Interviewer: A methionine lies amid the greasy side chains of this site on phosphopantetheine adenylyltransferase from Eubacteriales, with acidic residues nearby.

The target sequence is: METKALYAGSFDPITIGHLDLIKRASKLHKELVVGIIRNPNKSAMLLPEERKQLIEKAVAPLKNVSVDIFEGLLADYVNSHGFNVVIRGLRTTSDFDSEIQMAQMNASLFSDNVEIVFLMTDPKFSFVSSSMIKEVHDLGGDVGDLVPKCVLEYLDNKKKENKKKTGR

The binder, a nanobody, starts as: QWQLVESGGGLVQAGGSLRLSCTASGFVFMVLLEAWYRQTAGNEREWVAFIIFGVYTQYAKSVKGRFTISRDNAKNTVYLQMNSLKPEDTAVYYCATTLLLSDGELERHWGQGTPVTVSS

Modelled complex:
Amino acid sequence: METKALYAGSFDPITIGHLDLIKRASKLHKELVVGIIRNPNKSAMLLPEERKQLIEKAVAPLKNVSVDIFEGLLADYVNSHGFNVVIRGLRTTSDFDSEIQMAQMNASLFSDNVEIVFLMTDPKFSFVSSSMIKEVHDLGGDVGDLVPKCVLEYLDNKKKENKKKTGR
Amino acid sequence: QWQLVESGGGLVQAGGSLRLSCTASGFVFMVLLEAWYRQTAGNEREWVAFIIFGVYTQYAKSVKGRFTISRDNAKNTVYLQMNSLKPEDTAVYYCATTLLLSDGELERHWGQGTPVTVSS
């Protein structure tokens, strides 16, 4: 059975850990959609549309990968868009029991033909998270090895713009 | 209650070495990042080095190649080995820990600081 898979998250920003998982997942499925969750109640560093453009640049070489923005319940999006697989990443720092409980709760809302699949993050990226990227960037560290190039360029440009506004 | 205590500062001649220690007490949910900062008179604190999970490290350009950050898990202690010290390294050195809480919020905690003076 050829599968349509969803990899959903905030991606604020997308990391090399996310990109590695996207590349590996794209080899396992006919179609992969990277779904950006719009959450208006949560503070974010990047606008959803900014995240979409950056992810599209990062995944451009992958012909079976597309990017979409959605809001509301994950299950509604999944059921209405013909997905068979929902992918979740697991890092060595993940709380496995909590991840399973969340997956079981979501699965109760999915159509019968939808499965949740866990993919383990490459151990060399186990420490990489969007939260870590935000903290390293805020303190002035170098995130160049931790995010796609287009993301680094975007973050560096945004930092210069902020200095011009606050420095004046 | 999470607390950080720095030690190892002092007076040293240019070209010399010092090893700073930062011992944590109490317990926390998850340590995202451990760092050393420094502050010179009249300036804001600046980042010097950080370590993540005891393995991934980065250094400010001004100290790269001279300073080494490391961690002893058994002692819950982070070190900053400072070699080839220069007068411009004179500052109060602070350790800091960034915690990642279960809701994704970040919380930064600071030590009280340990002064380092490098004489020419």

How should we read the comparisons?

Designer: Structures and outcomes alike are computed, so each verdict comes from a prediction rather than an assay. Each trial mutates the running best and is compared with it. Numbering is sequential along each chain, not an antibody scheme.

Interviewer: What happens with Phe50Ile + Thr98Tyr in the binder?

Designer: Phe50 in CDR2 rests against the target's Val136 and Leu139, while Thr98 in CDR3 hydrogen-bonds to target Glu135. The predicted effect is negative. The variant has no reliable pose, and either mutation could be responsible.

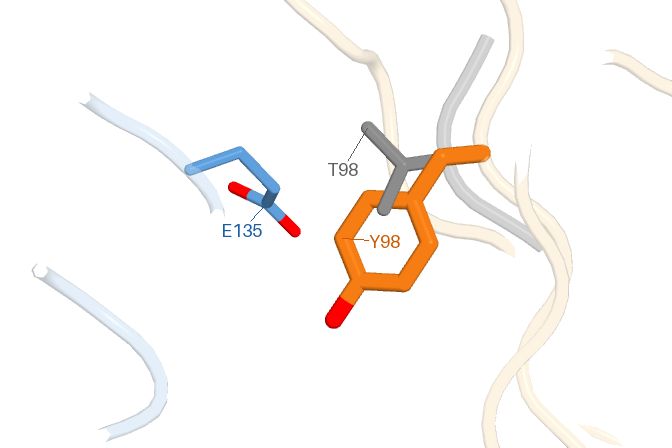
Thr98Tyr near target Glu135, overlaid on the earlier pose, with the old side chain gray, the new one orange and the target blue. These views use one predicted model apiece and draw its polar contacts as dashes; the discussion ignores those that don't recur across predictions.

Interviewer: And Ile52Leu?

Designer: Ile52 in CDR2 touches the target's Phe127 and Met132. Predicted binding is weaker. The new contacts are uncertain, but since these side chains are the same size, shape probably matters here.

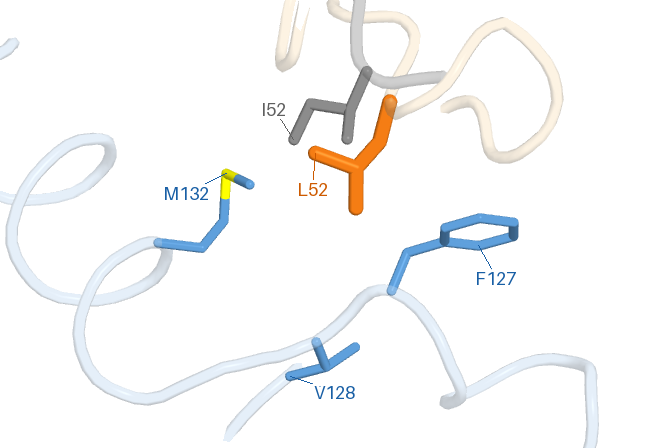
Ile52Leu with target Phe127, Val128 and Met132.

Interviewer: What about Phe53Ile next door?

Designer: Phe53 leans on target Phe127, and the mutation is computed to be unfavorable. Isoleucine may fit that ring less well, though no trustworthy pose shows this.

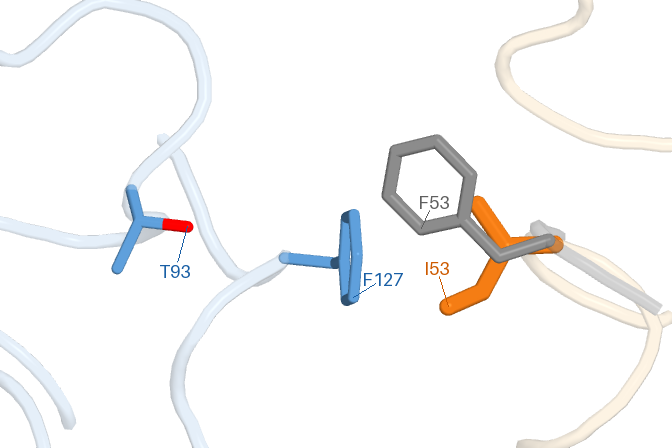
Phe53Ile with target Thr93 and Phe127.

Interviewer: How does Phe50Ile + Ile52Phe + Leu100His fare?

Designer: Phe50 and Ile52 cover the target's hydrophobic patch, while Leu100 in CDR3 only grazes target Ser131. The variant scores below the running best and cannot be placed with confidence. Reshaping both CDR2 residues may spoil the fit, but no mutation is isolated.

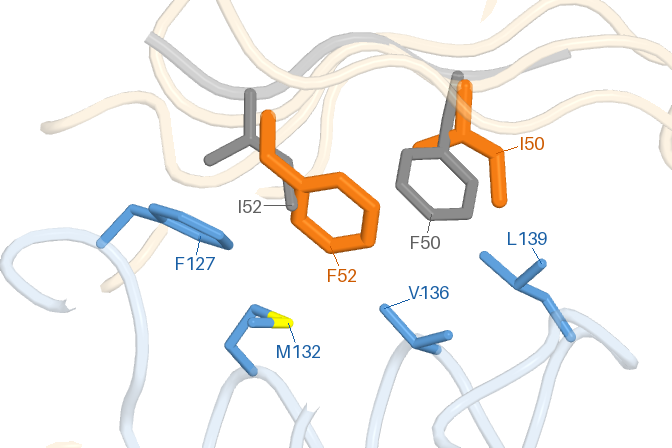
Ile52Phe and Phe50Ile overlaid on the earlier pose, with target Phe127, Met132, Val136 and Leu139.

Interviewer: What of Phe50Tyr + Tyr56Trp + Arg108Glu?

Designer: Alongside Phe50 on the patch, Tyr56 in CDR2 touches target Phe127 and Leu146. Arg108 in CDR3 forms salt bridges with target Glu135 and Asp138. The combination is expected to reduce affinity. Its pose is unresolved, but glutamate could repel those acids, and the larger rings may also fit poorly.

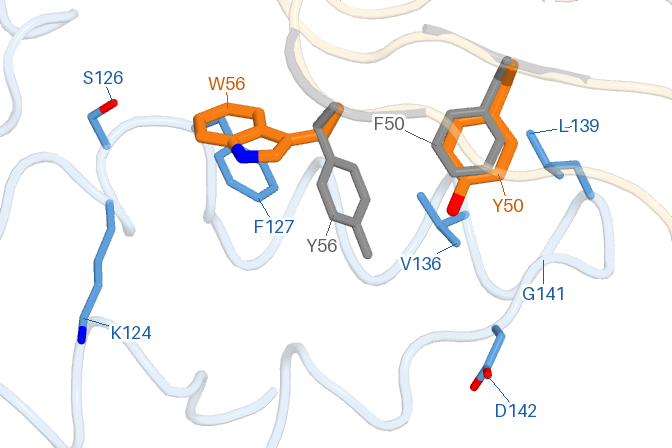
Tyr56Trp and Phe50Tyr overlaid on the earlier pose, with target residues including Phe127, Val136 and Leu139.

Interviewer: And Ser102Pro?

Designer: Ser102 in CDR3 has no lasting contact with the target. The predicted effect is negative, with no dependable pose. Proline restricts the backbone, but contacts don't explain this result.

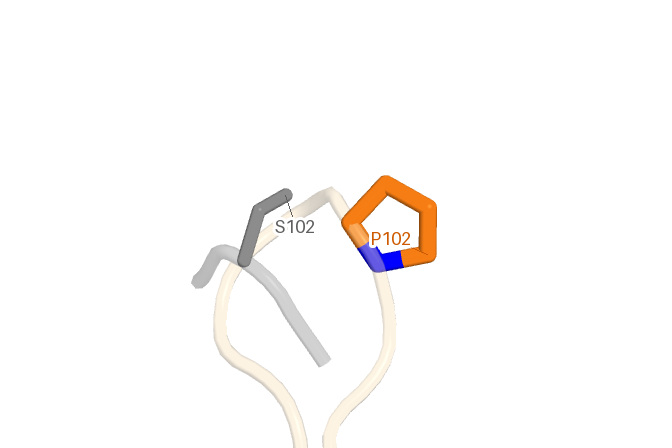
Ser102Pro, with no target residue close enough to draw.

Interviewer: What does Phe50Gly + Arg108Lys do?

Designer: It replaces the ring against target Val136 and Leu139, and the arginine paired with target Glu135 and Asp138. Predicted binding is weaker, and the placement is uncertain. Glycine may leave a cavity, while lysine keeps the charge but may bridge the acids less well.

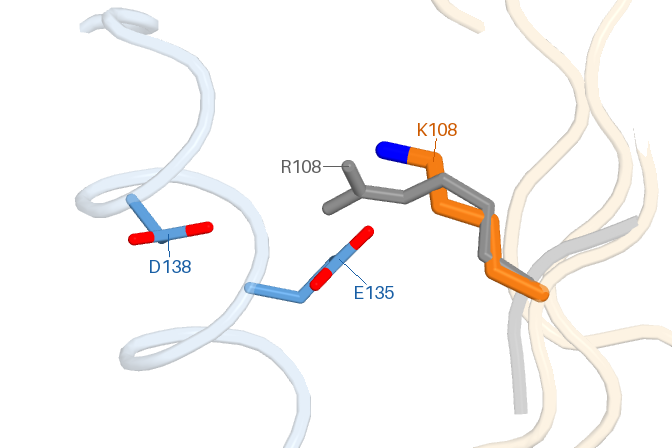
Arg108Lys overlaid on the earlier pose, with target Glu135 and Asp138.

Interviewer: How about Leu33Lys?

Designer: Leu33 in CDR1 sits against target Leu139. Lysine there is computed to be unfavorable. No clear pose emerges, but putting a charge against a greasy side chain probably carries a cost in shedding water.

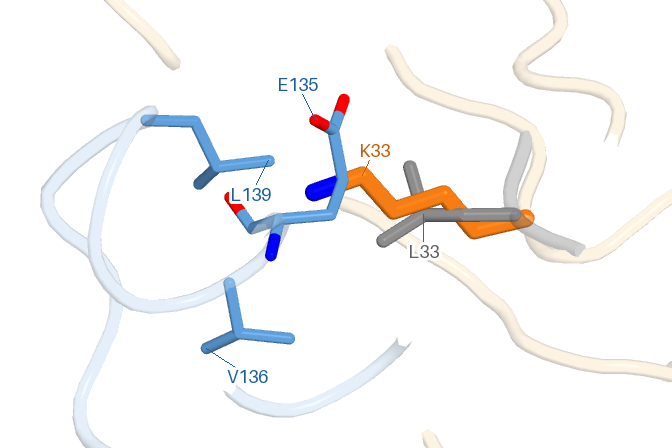
Leu33Lys overlaid on the earlier pose, with target Glu135, Val136 and Leu139.

Interviewer: And Phe50Val alone?

Designer: This changes only the residue covering target Val136 and Leu139. It scores below the running best, which is still the starting design. The geometry is uncertain, but valine is plausibly too short to span what the ring covers.

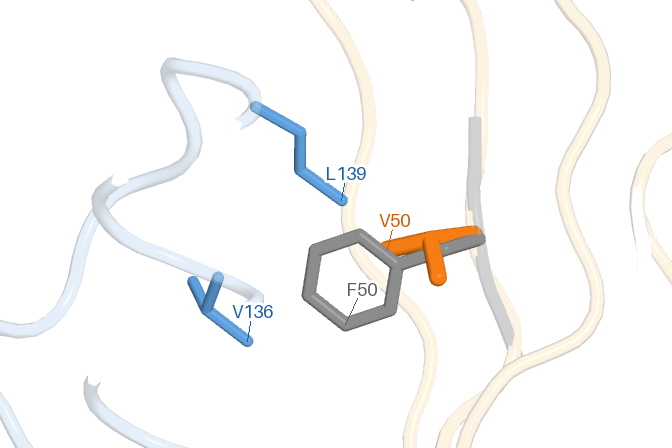
Phe50Val overlaid on the earlier pose, with target Val136 and Leu139.

Interviewer: What about Ile52Val?

Designer: That trims one carbon from the side chain touching target Phe127 and Met132. Predicted binding is far stronger, and this becomes the running best. Val52 keeps Met132 but gives up Phe127, and the binder's Tyr56 now reaches Met132 too. The smaller residue may leave room for that ring to settle against the methionine.

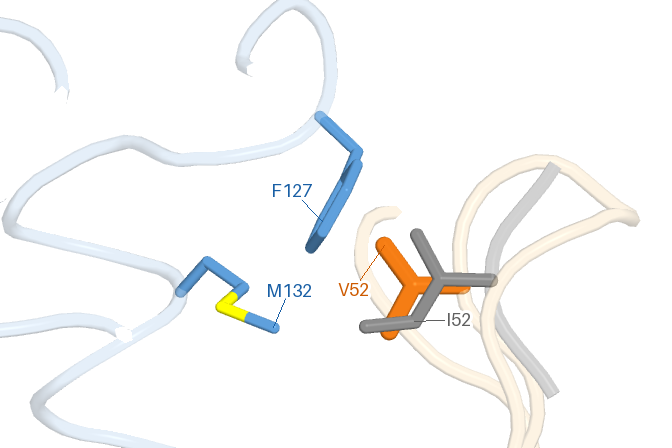
Ile52Val with target Phe127 and Met132.

Interviewer: From there, how does Phe50Met + Val52Leu compare?

Designer: Phe50 covers target Val136 and Leu139, and Val52 meets target Met132. The predicted effect is strongly negative, with no reliable pose. Leucine may crowd position 52, consistent with its earlier loss, though removing the ring could contribute too.

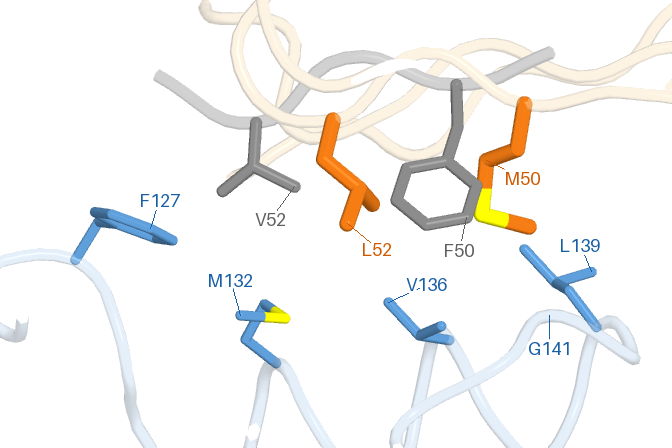
Phe50Met and Val52Leu with target Phe127, Met132, Val136, Leu139 and Gly141.

Interviewer: And Val31Ala + Glu34Asn + Leu99Met?

Designer: The first two lie in CDR1 and the third in CDR3, none in steady contact with the target. Together they are expected to reduce affinity. The replacements make no steady contact either, although binder Leu100 now rests on target Ser131. The contacts leave the loss unexplained.

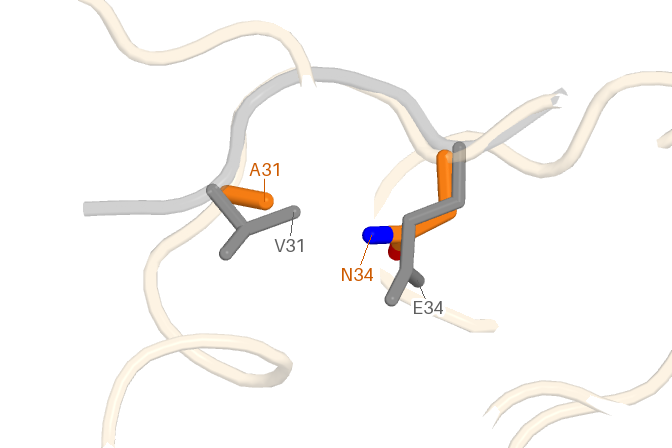
Val31Ala and Glu34Asn, with no target residue close enough to draw.

Interviewer: What happens with Met30Gly + Ser102Pro?

Designer: Neither Met30 in CDR1 nor Ser102 touches the target consistently. The pair is computed to be favorable, and both are carried forward. The new residues also lack steady contacts. Binder Leu100 gains target Ser131, but it does so in the preceding loss too. Loop shape may be involved, though Ser102Pro alone loses in the starting design, and neither mutation can take the credit here.

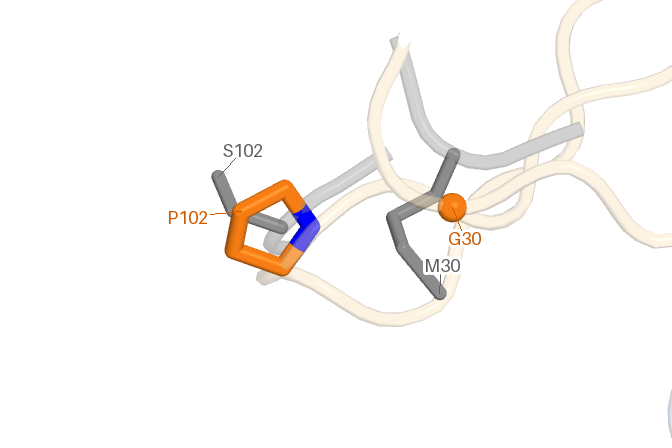
Met30Gly and Ser102Pro, with no target residue close enough to draw.

Interviewer: What does Val52Ile do in this setting?

Designer: It restores the starting residue where valine touches target Met132. Predicted binding is weaker, so valine stays. Ile52 still meets Met132, but binder Tyr56 loses its contact with that methionine, supporting the idea that the extra carbon obstructs the ring.

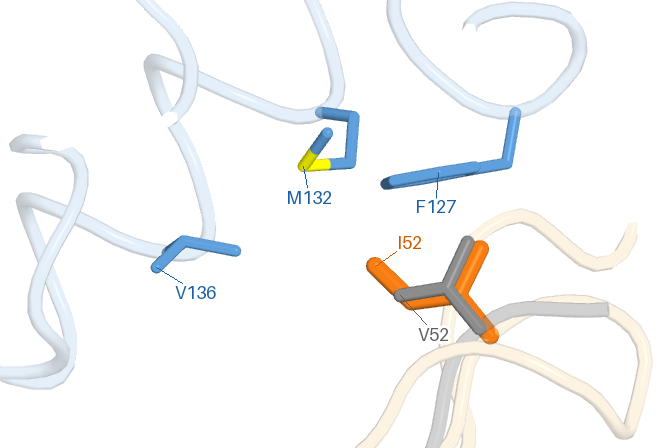
Val52Ile with target Phe127, Met132 and Val136.

Interviewer: And Val28Ile + Phe29Glu + Phe53Glu?

Designer: Val28 and Phe29 in CDR1 have no persistent target contact, while Phe53 lies against target Phe127. The variant scores above the running best, and all three are kept. Ile28 and Glu29 likewise lack steady contacts, Glu53 still touches Phe127, and binder Glu105 gains a hydrogen bond to target Ser43. That bond may help, and glutamate's methylene groups may preserve the packing, but the mutations' contributions cannot be separated.

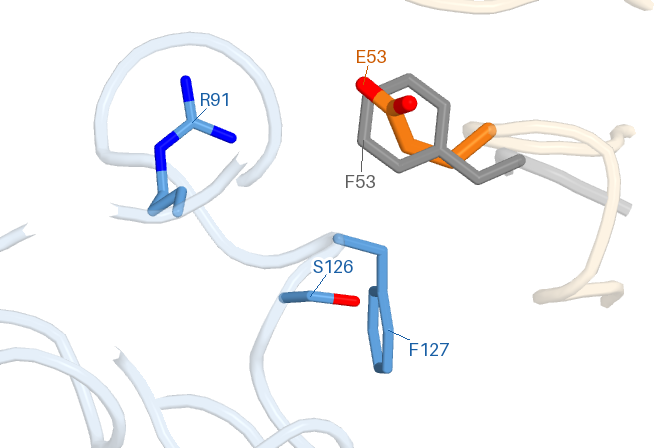
Phe53Glu with target Arg91, Ser126 and Phe127.

Interviewer: Which design comes out best overall?

Designer: The one carrying Val28Ile + Phe29Glu + Met30Gly + Ile52Val + Phe53Glu + Ser102Pro. Its predicted binding is far stronger than the starting design's, and its interface is modelled with confidence.

Its sequence is: QWQLVESGGGLVQAGGSLRLSCTASGFIEGVLLEAWYRQTAGNEREWVAFIVEGVYTQYAKSVKGRFTISRDNAKNTVYLQMNSLKPEDTAVYYCATTLLLPDGELERHWGQGTPVTVSS

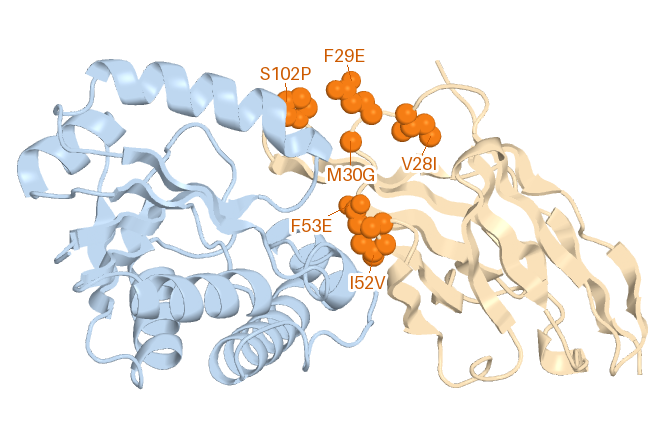
The whole final complex, with the target pale blue, the binder pale orange and side chains that differ from the start as orange spheres.

Interviewer: So what does this target want from a binder?

Designer: The predictions favor a closely fitted hydrophobic surface. The clearest preference is for a small valine at binder position 52, sharing target Met132 with the binder's Tyr56 and Leu32. They also favor Phe50 over target Val136 and Leu139, and nonpolar Leu33 against that same leucine. Position 53 need not be aromatic, since glutamate is accommodated in combination, although isoleucine alone loses.

Around that patch, the best model pairs binder Arg108 with target Glu135 and Asp138, and binder Thr98 with Glu135, though neither is mutated alone. The binder's Trp47 and Gln58, never varied, hydrogen-bond to the target backbone at Leu139 and Asp142, respectively.

The predictions argue against anything larger than valine at position 52, lysine at 33 and shrinking Phe50. More tentatively, they argue against an acid at 108 facing the target's acidic pair.